# Mutating an antibody against UmuD

The target is DNA polymerase V subunit UmuD from Enterobacteriaceae (residues unprefixed): MGFHIPASDYAVERLSLDSRLIPRPTSTYIMQSAETIWRVGIMKDAMLVVDSAATPVDGSIVVCQLNDELRLKRLRFSPVRCIEDLNYPDRHQMLTSETLIMGVVTYIINDARSAELDDCPVI

The starting antibody Fv (heavy H: and light L:, each numbered sequentially): VH: QVELVQSGAEVKKPGESLKISCKGSGYSFSLNYMGWVRQAPGKGLEWMGEINPVFGSIEYSPSFQGQVTISADKSISTAYLQWSSLKASDTAMYYCARTNNFFGMLDYWGQGTLVTVSS VL: DIALTQPASVSGSPGQSITISCTGTSSNIGGNNRVSWYQQHPGKAPKLMIYEVNQRPSGVSNRFSGSKSGNTASLTISGLQAEDEADYYCSSRVGDSNHIVFGGGTKLTVL

In silico complex, binder last:
């Protein structure tokens, strides 16, 4: 599996991640993960792009307020409307009108130099 | 139990300033949005704007941008709506309402504050 | 300019079903599910009846149901009762601006 980049393809151009990743800046926030969640590819200190106006789909990762804390959960609409633990999908809470979801995680930006990669589980 | 309690009715003259309040209890005030809705006598509901205390931002409806000031004091769980110079057309009922941002709904409402502006 | 349009009034007899329409655009009603309905009795604050197009909060009768098709949302009240006489407002949290917009309101009269 070769990686081949001709020198002429190295046209350096400075790109803004804001313009590429943040279509609605007024509803989009950057948060940082305090923990590693291998099942969904989040490493500790990852930058999370969170859009409070994004339309979620079944399986979206969302930021919830639970017990006065902000936590990451997986949103489900089918077969039941609930939020699931990211590591343990069998652990879930039903969605109600009182459920507080702050936004949808649209991008996960891991630092490729993270030492967390040394502890990545192997199948 | 979520409760929103607004300040009492006000009778004012044009050109006067006014600040009305909405105190929230029974939930985490700082982690929830608070919106303001106007209803002129015999008219419908108009969204004025909201304060997002999670991220410290305030959003105004274009119709109310520059006409009012929305603010909050998190230490006493209170949101405010403020005019620097009232007009007769500001005569209305003003509601505060907690906004669930994800569902896009106003799930709990204050009792309203009637503001009457007449010479 | 993305106002939601409702009929000014509707009426029905006790026990009938009635439907209130709320028409918008693809940017508000058609484009997302953040559509809500509110009931307001005279002299009272509005009360949330329906959210996310068709969901009922705890304590709201199953006589109230919601739906949407294209750019039109609908509130249906079955088994109409005298206490259902009130003003009804639809709303949407608009995806582009993240603002909330209301419909003009519909007065329901129970004959």
């Amino acid at each position: 599996m070769g990686f081949h980049i001709p020198a002429s393809d190295y046209a350096v151009e400075r790109l803004s991640l804001d313009s590429r990743l943040i279509p609605r800046p007024t509803s989009t926030y950057i948060m940082q993960s305090a923990e590693t969640i291998w099942r969904v590819g989040i490493m500790k200190d990852a930058m999370l792009v969170v859009d409070s106006a994004a339309t979620p789909v079944d399986g979206s990762i969302v930021v919830c307020q639970l017990n006065d804390e902000l936590r990451l959960k997986r949103l489900r609409f089918s077969p039941v409307r609930c939020i699931e633990d990211l590591n343990y999908p069998d652990r879930h809470q039903m969605l109600t009108s009182e459920t507080l979801i702050m936004g949808v995680v649209t991008y996960i930006i891991n630092d490729a130099r993270s030492a967390e990669l040394d502890d990545c589980p192997v199948i | 139990q979520v409760e929103l309690v607004q300040s009492g009715a006000e009778v004012k003259k044009p050109g006067e300033s006014l600040k009305i309040s909405c105190k929230g209890s029974g939930y985490s005030f700082s982690l929830n949005y608070m919106g303001w809705v106007r209803q002129a006598p015999g008219k419908g509901l108009e969204w004025m704007g909201e304060i997002n205390p999670v991220f410290g931002s305030i959003e105004y409806s274009p119709s109310f941008q520059g006409q009012v000031t929305i603010s909050a004091d998190k230490s006493i769980s209170t949101a405010y709506l403020q005019w620097s110079s009232l007009k007769a057309s500001d005569t209305a009922m003003y509601y505060c309402a907690r906004t669930n941002n994800f569902f896009g709904m106003l799930d709990y409402w204050g009792q309203g504050t009637l503001v009457t502006v007449s010479s | 300019d993305i106002a939601l349009t409702q009929p000014a009034s509707v009426s029905g007899s006790p026990g009938q079903s009635i439907t209130i329409s709320c028409t918008g655009t693809s940017s508000n009603i058609g484009g997302n599910n953040r559509v809500s309905w509110y009931q307001q009795h005279p002299g009272k604050a509005p009360k949330l009846m329906i959210y996310e197009v068709n969901q009922r909060p705890s304590g709201v009768s199953n006589r109230f149901s919601g739906s949407k098709s294209g750019n039109t949302a609908s509130l249906t009240i079955s088994g109409l009762q005298a206490e259902d006489e009130a003003d009804y407002y639809c709303s949407s949290r608009v995806g582009d601006s993240n603002h909330i917009v209301f419909g003009g309101g519909t007065k329901l009269t129970v004959l």

All structures and binding effects here are computed predictions, not laboratory measurements.

## The heavy-chain loops and their light-chain neighbours

Q: Does combining H:V54Y, H:F55L, H:N100G and L:Y51I tend to improve or spoil binding?

A: It is predicted to spoil it badly, so the starting design remains the parent, the best design so far. In the parent, H:F55 rests against Y29, while H:N100 and L:Y51 hydrogen-bond to the backbone of T99 and S97. The variant cannot be placed reliably, perhaps because glycine and isoleucine cannot supply those side-chain bonds.

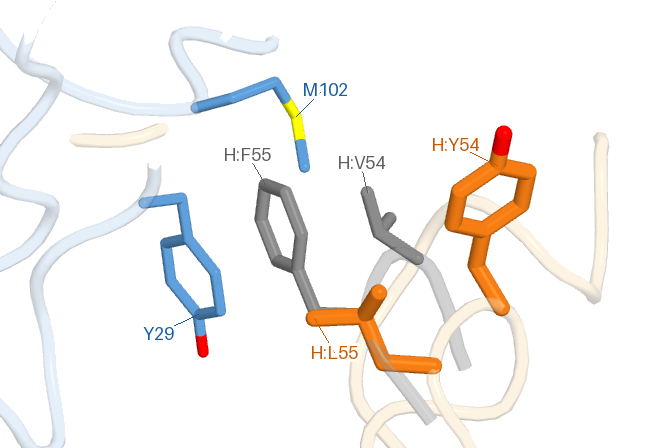
H:F55L and H:V54Y overlaid on the parent's pose near Y29 and M102, with old side chains gray, new ones orange and target residues blue. In every panel, a dashed line is a polar contact in that particular model; the text goes by what most predictions agree on, which may be fewer bonds.

Q: Would I regret ordering H:F55D, H:S57N, H:F102E and L:Q55Y together?

A: Probably; predicted binding gets far worse, with no dependable pose. H:F102 normally sits against P56, L75 and I101. A charged glutamate likely suits this hydrophobic patch poorly, though the other mutations may contribute.

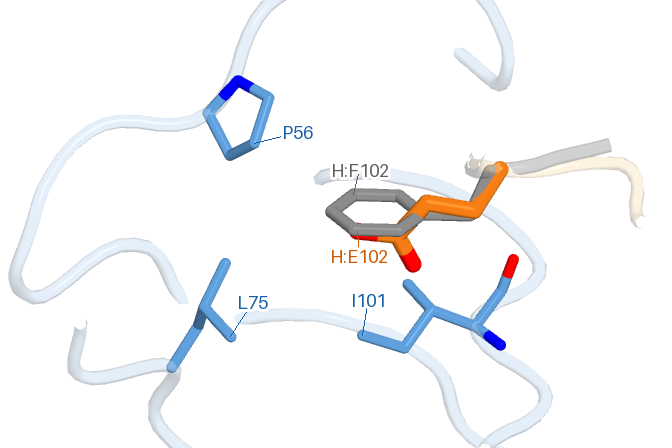
H:F102E overlaid on the parent's pose beside P56, L75 and I101.

Q: How do H:L31I and L:R34N affect the thermodynamic favourability of binding?

A: It is essentially unaffected in the prediction, and the parent stays. Isoleucine lies against Q65 as the similarly sized leucine does. L:R34N gives up only glancing contact with S52, A53 and A54. Elsewhere, H:N101 loses its hydrogen bond to S52, while L:N98 gains one.

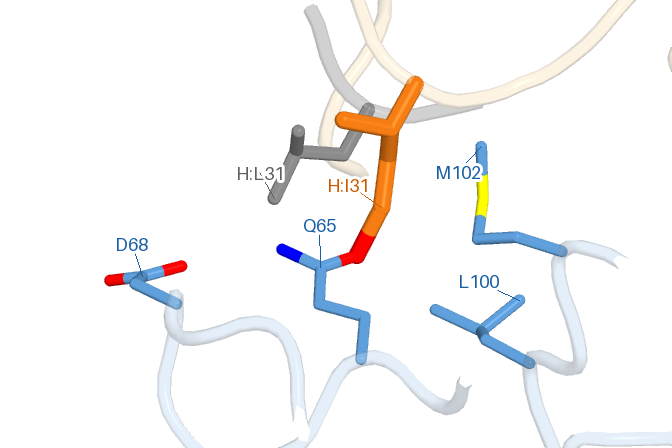
H:L31I among Q65, D68, L100 and M102.

Q: Is binding enhanced by H:F102V with H:F103H?

A: No, predicted binding is greatly diminished, and the pose is uncertain. H:F103 only grazes the target in the parent, so a plausible cause is that valine is too short to cover H:F102's hydrophobic patch.

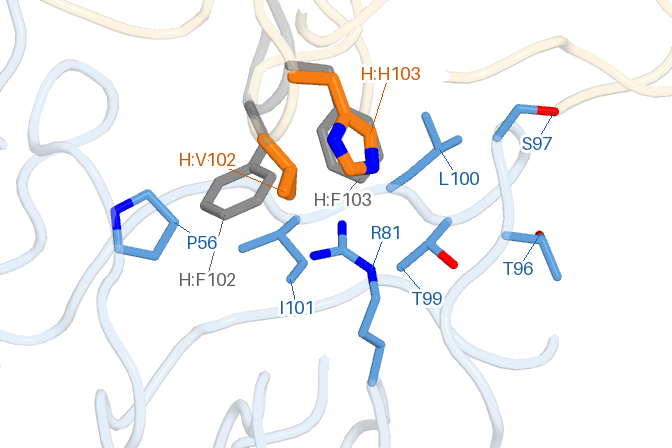
H:F102V and H:F103H near P56, R81, T96 and I101.

Q: Could you tell me whether H:F55K, H:N100T and H:M105T improve or spoil binding?

A: Together they spoil modelled binding severely, leaving no trustworthy pose. The original residues touch Y29, T99 and S97 respectively, and the short, branched threonines may be unable to reach the latter two.

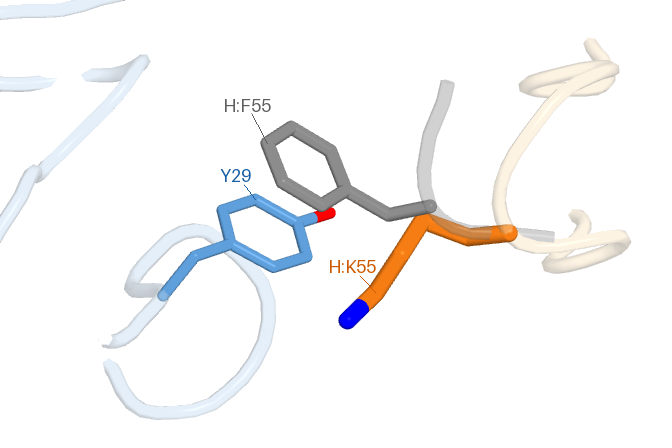
H:F55K overlaid on the parent's pose beside Y29.

Q: Is a variant with H:F55E, H:N101Y and L:Q55D something I'd regret ordering?

A: Probably; computed binding is far worse, and no clear pose emerges. H:N101 hydrogen-bonds to the S52 backbone, where a bulky tyrosine may not fit. The parent's packing against Y29 and R81 could also suffer.

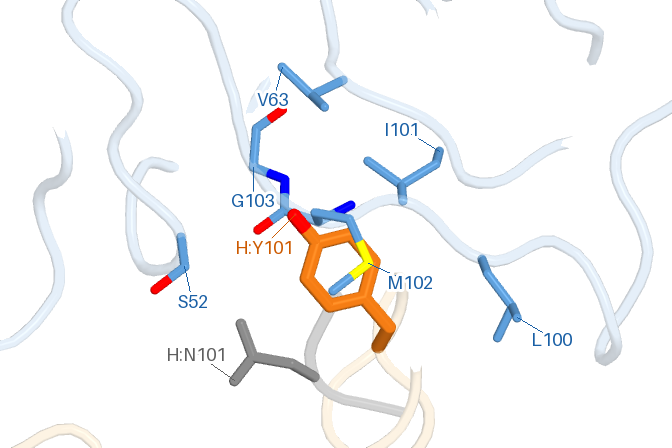
H:N101Y overlaid on the parent's pose near S52, I101 and M102.

## CDR-H3 and the surrounding contacts

Q: What happens to the favourability of binding with H:S57G, H:D107K and L:G95I?

A: It is predicted to go up, and this variant becomes the parent. H:D107 merely brushes S97, whereas lysine hydrogen-bonds to it and forms a salt bridge with E98. Reversing the charge beside an acidic residue probably explains the gain, since the other two positions make little contact, but it is not tested alone.

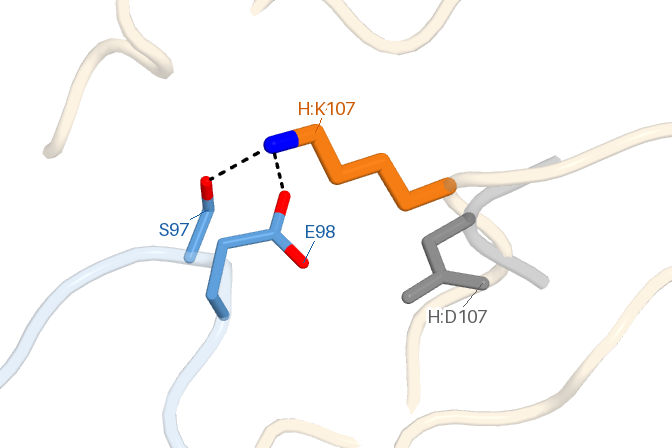
H:D107K beside S97 and E98.

Q: Is binding enhanced by H:N100S, H:N101W and H:M105T?

A: No, it is sharply diminished in the prediction, with no reliable placement. Both asparagines that bond to the target backbone, at T99 and S52, are replaced, as is the methionine against S97. Serine may be too short and tryptophan too large.

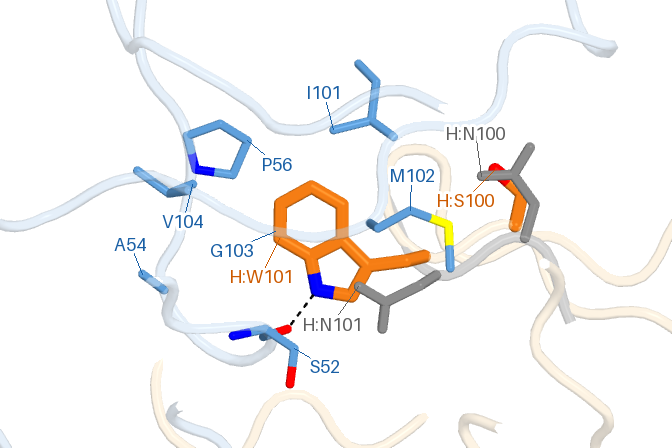
H:N101W and H:N100S near S52, A54, I101 and M102.

Q: Do H:F55T, H:K107R and L:R34L tend to improve or spoil binding?

A: They seem to do neither in the model, so the parent stays. Arginine keeps the S97 hydrogen bond and E98 salt bridge, suggesting that either positive side chain serves. Threonine still meets Y29, so H:F55's ring appears dispensable, and L:L34 only skims P56.

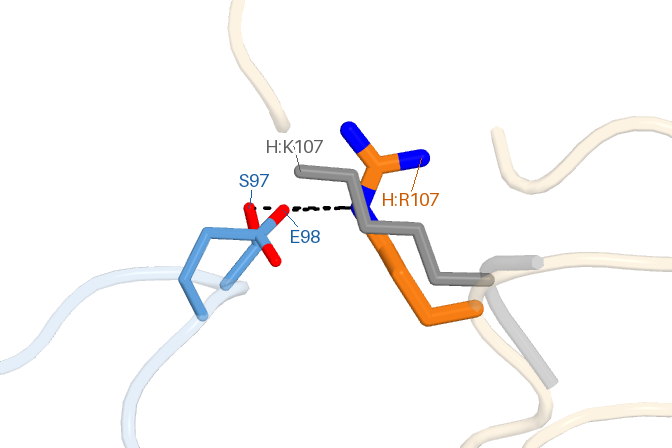
H:K107R beside S97 and E98.

Q: Would I regret ordering H:R98V with H:N101F?

A: Probably; predicted binding gets far worse. Phenylalanine touches S52 but cannot make asparagine's hydrogen bond to its backbone. Valine loses arginine's faint contacts with E98 and L100, and H:K107 and H:Y108 stop packing against E98. Either mutation could be responsible.

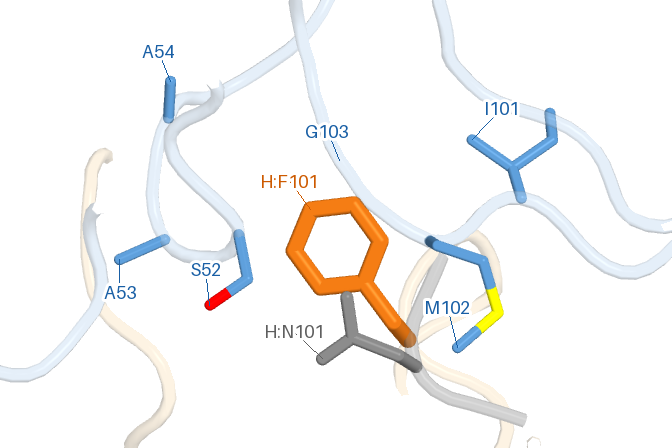
H:N101F near S52, A53, I101 and M102.

Q: How is the favourability of binding affected by H:L31R, L:E52V and L:N98I?

A: It is computed to go down steeply, and the pose is unresolved. Valine cannot keep L:E52's salt bridge with R81, which is one likely cost. The other mutations may disturb packing at Q65 and A53.

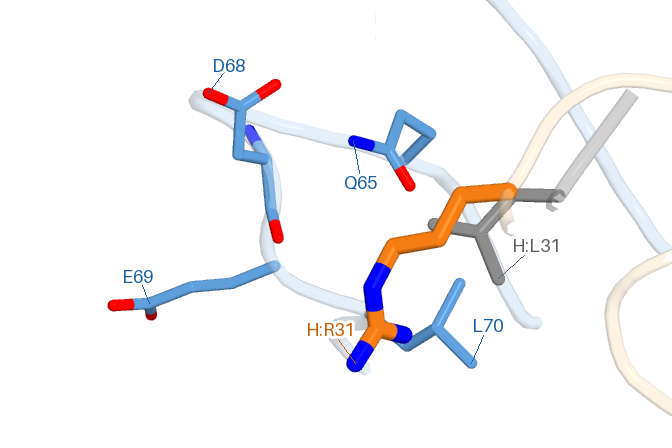
H:L31R among Q65, D68, E69 and L70.

## Contacts across both variable domains

Q: Is binding enhanced by H:N32L with L:Q55Y?

A: No, predicted binding is essentially unaltered, and neither mutation is kept. H:N32L trades a hydrogen bond to Q65 for hydrophobic contact with L100, perhaps an even exchange. Tyrosine leans on R81 as glutamine does.

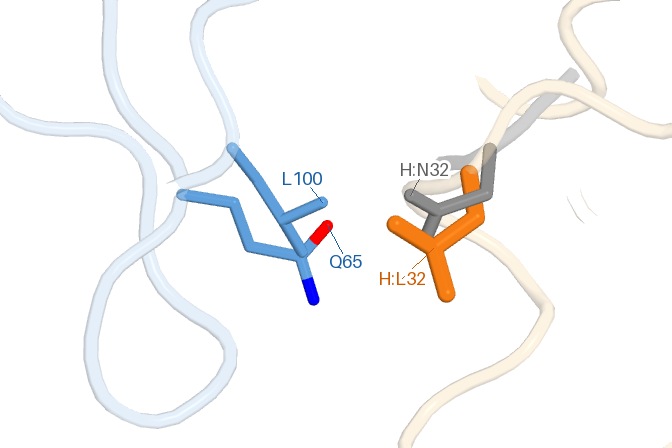
H:N32L beside Q65 and L100.

Q: Could you tell me whether H:G57S, H:L106F, H:K107D and L:V94D improve or spoil binding?

A: They are predicted to spoil it. Restoring H:D107 removes the E98 salt bridge and S97 hydrogen bond, supporting the case for a positive charge here. Neither H:F106 nor L:D94 makes lasting target contact, though both could act indirectly.

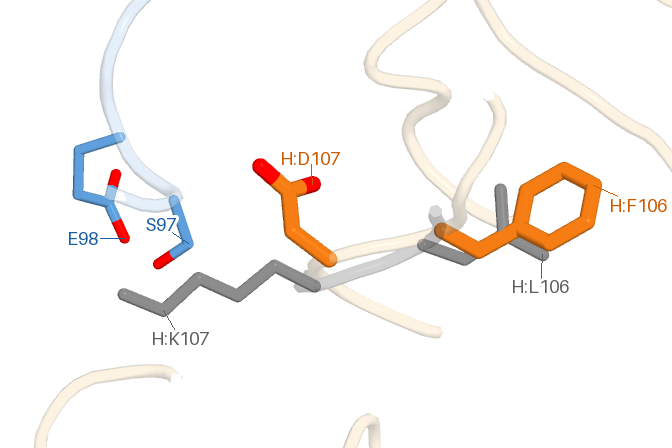
H:K107D and H:L106F with S97 and E98.

Q: Are H:N52F, H:F55R, H:N101L and L:D96W a set I'd regret ordering?

A: Probably; modelled binding gets worse. The new side chains lie against M102, Y29, S52 and R24 respectively, but H:N101's hydrogen bond to S52 disappears, as does L:N98's packing with A53. The added bulk apparently does not compensate.

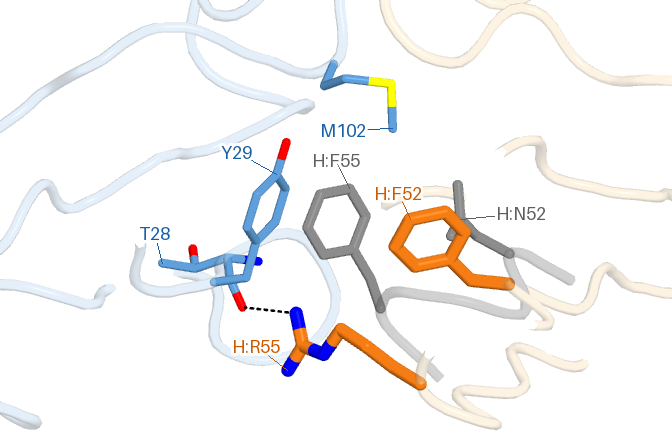
H:F55R and H:N52F near T28, Y29 and M102.

Q: How does the favourability of binding respond to H:R98K and L:R34M?

A: It is predicted to stay about the same, so the parent is retained. Lysine preserves the positive charge and a faint touch on L100. Methionine settles against P56, which arginine only brushes, without evident benefit.

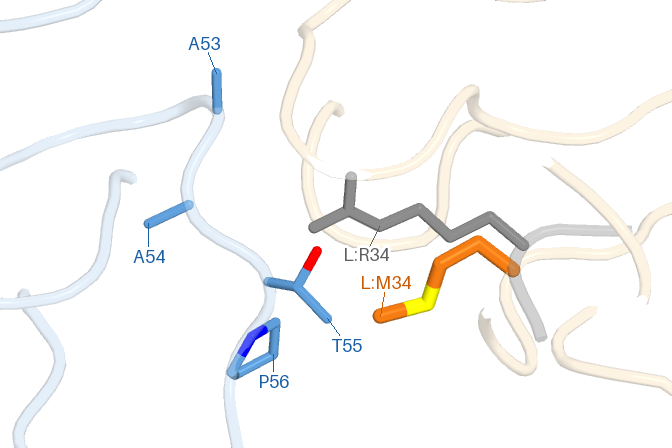
L:R34M near A53, A54, T55 and P56.

Q: Is binding enhanced by H:Y33F with H:F103Y?

A: Yes, predicted binding is enhanced, making this the new parent. H:Y103 packs against T96 and S97 and hydrogen-bonds to the T96 backbone, where phenylalanine makes only slight contact. H:F33 exchanges a hydrogen bond to S52 for packing with S52 and M102, and H:F102 now reaches L95. Adding one hydroxyl, removing the other, or both may account for the gain.

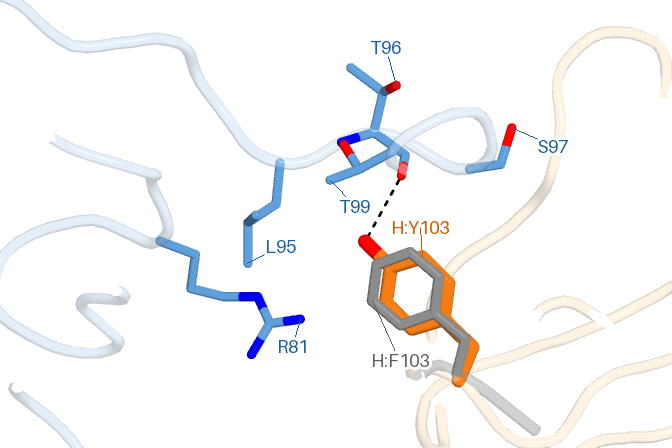
H:F103Y among R81, L95, T96, S97 and T99.

Q: Do H:S28T, H:T99V, L:N28D and L:R93K tend to improve or spoil binding?

A: They are predicted to improve it, and all are kept. H:T28 hydrogen-bonds to D68, which serine only grazes, and H:N32 gains a bond to Q65, so CDR-H1 may be better seated. L:R93K gives up a bond to the S52 backbone, while H:V99 and L:D28 make no lasting contact. No mutation's share is isolated.

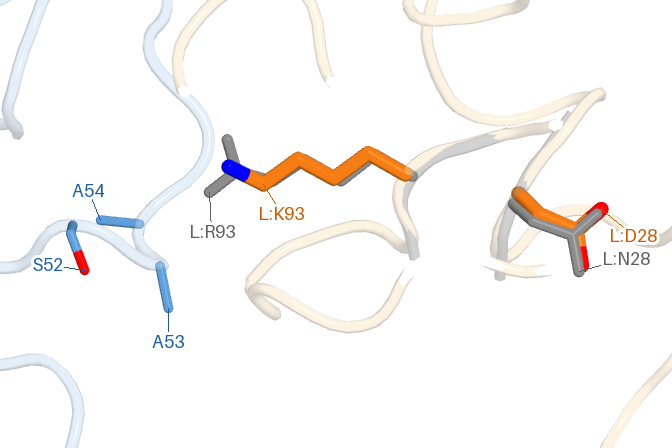
L:R93K and L:N28D with S52, A53 and A54.

## The whole interface

The best design carries H:S28T, H:Y33F, H:S57G, H:T99V, H:F103Y, H:D107K, L:N28D, L:R93K and L:G95I. Its modelled interface is confident, and its predicted binding is far better than the starting design's.

Its sequence: VH: QVELVQSGAEVKKPGESLKISCKGSGYTFSLNFMGWVRQAPGKGLEWMGEINPVFGGIEYSPSFQGQVTISADKSISTAYLQWSSLKASDTAMYYCARVNNFYGMLKYWGQGTLVTVSS VL: DIALTQPASVSGSPGQSITISCTGTSSDIGGNNRVSWYQQHPGKAPKLMIYEVNQRPSGVSNRFSGSKSGNTASLTISGLQAEDEADYYCSSKVIDSNHIVFGGGTKLTVL

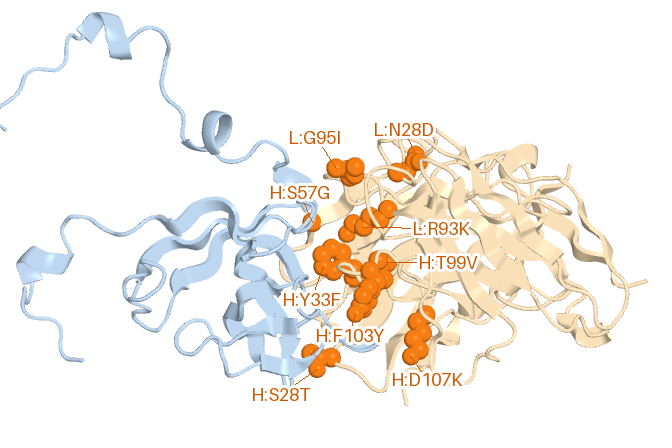
The final complex, with UmuD pale blue, the antibody pale orange and mutated side chains as orange spheres.

The predictions favour an interface centred on CDR-H3. They prefer a large hydrophobic ring at H:F102 against P56, L75 and I101, small amides at H:N100 and H:N101 to bond with the target backbone, and lysine or arginine at H:107 facing E98. H:Y103 with H:F33 is also favoured. Around this core, the best design pairs H:T28 with D68, H:L31 with Q65, H:M105 and L:Y51 with S97, and L:E52 with R81.

L:R34 tolerates several replacements, and H:F55 accepts threonine, although its other replacements all occur in poorer variants. Because mutations always come in groups, the warnings are inferences: the predictions argue against shrinking or charging H:F102, replacing H:N100, putting bulky or hydrophobic residues at H:N101, and removing either salt bridge.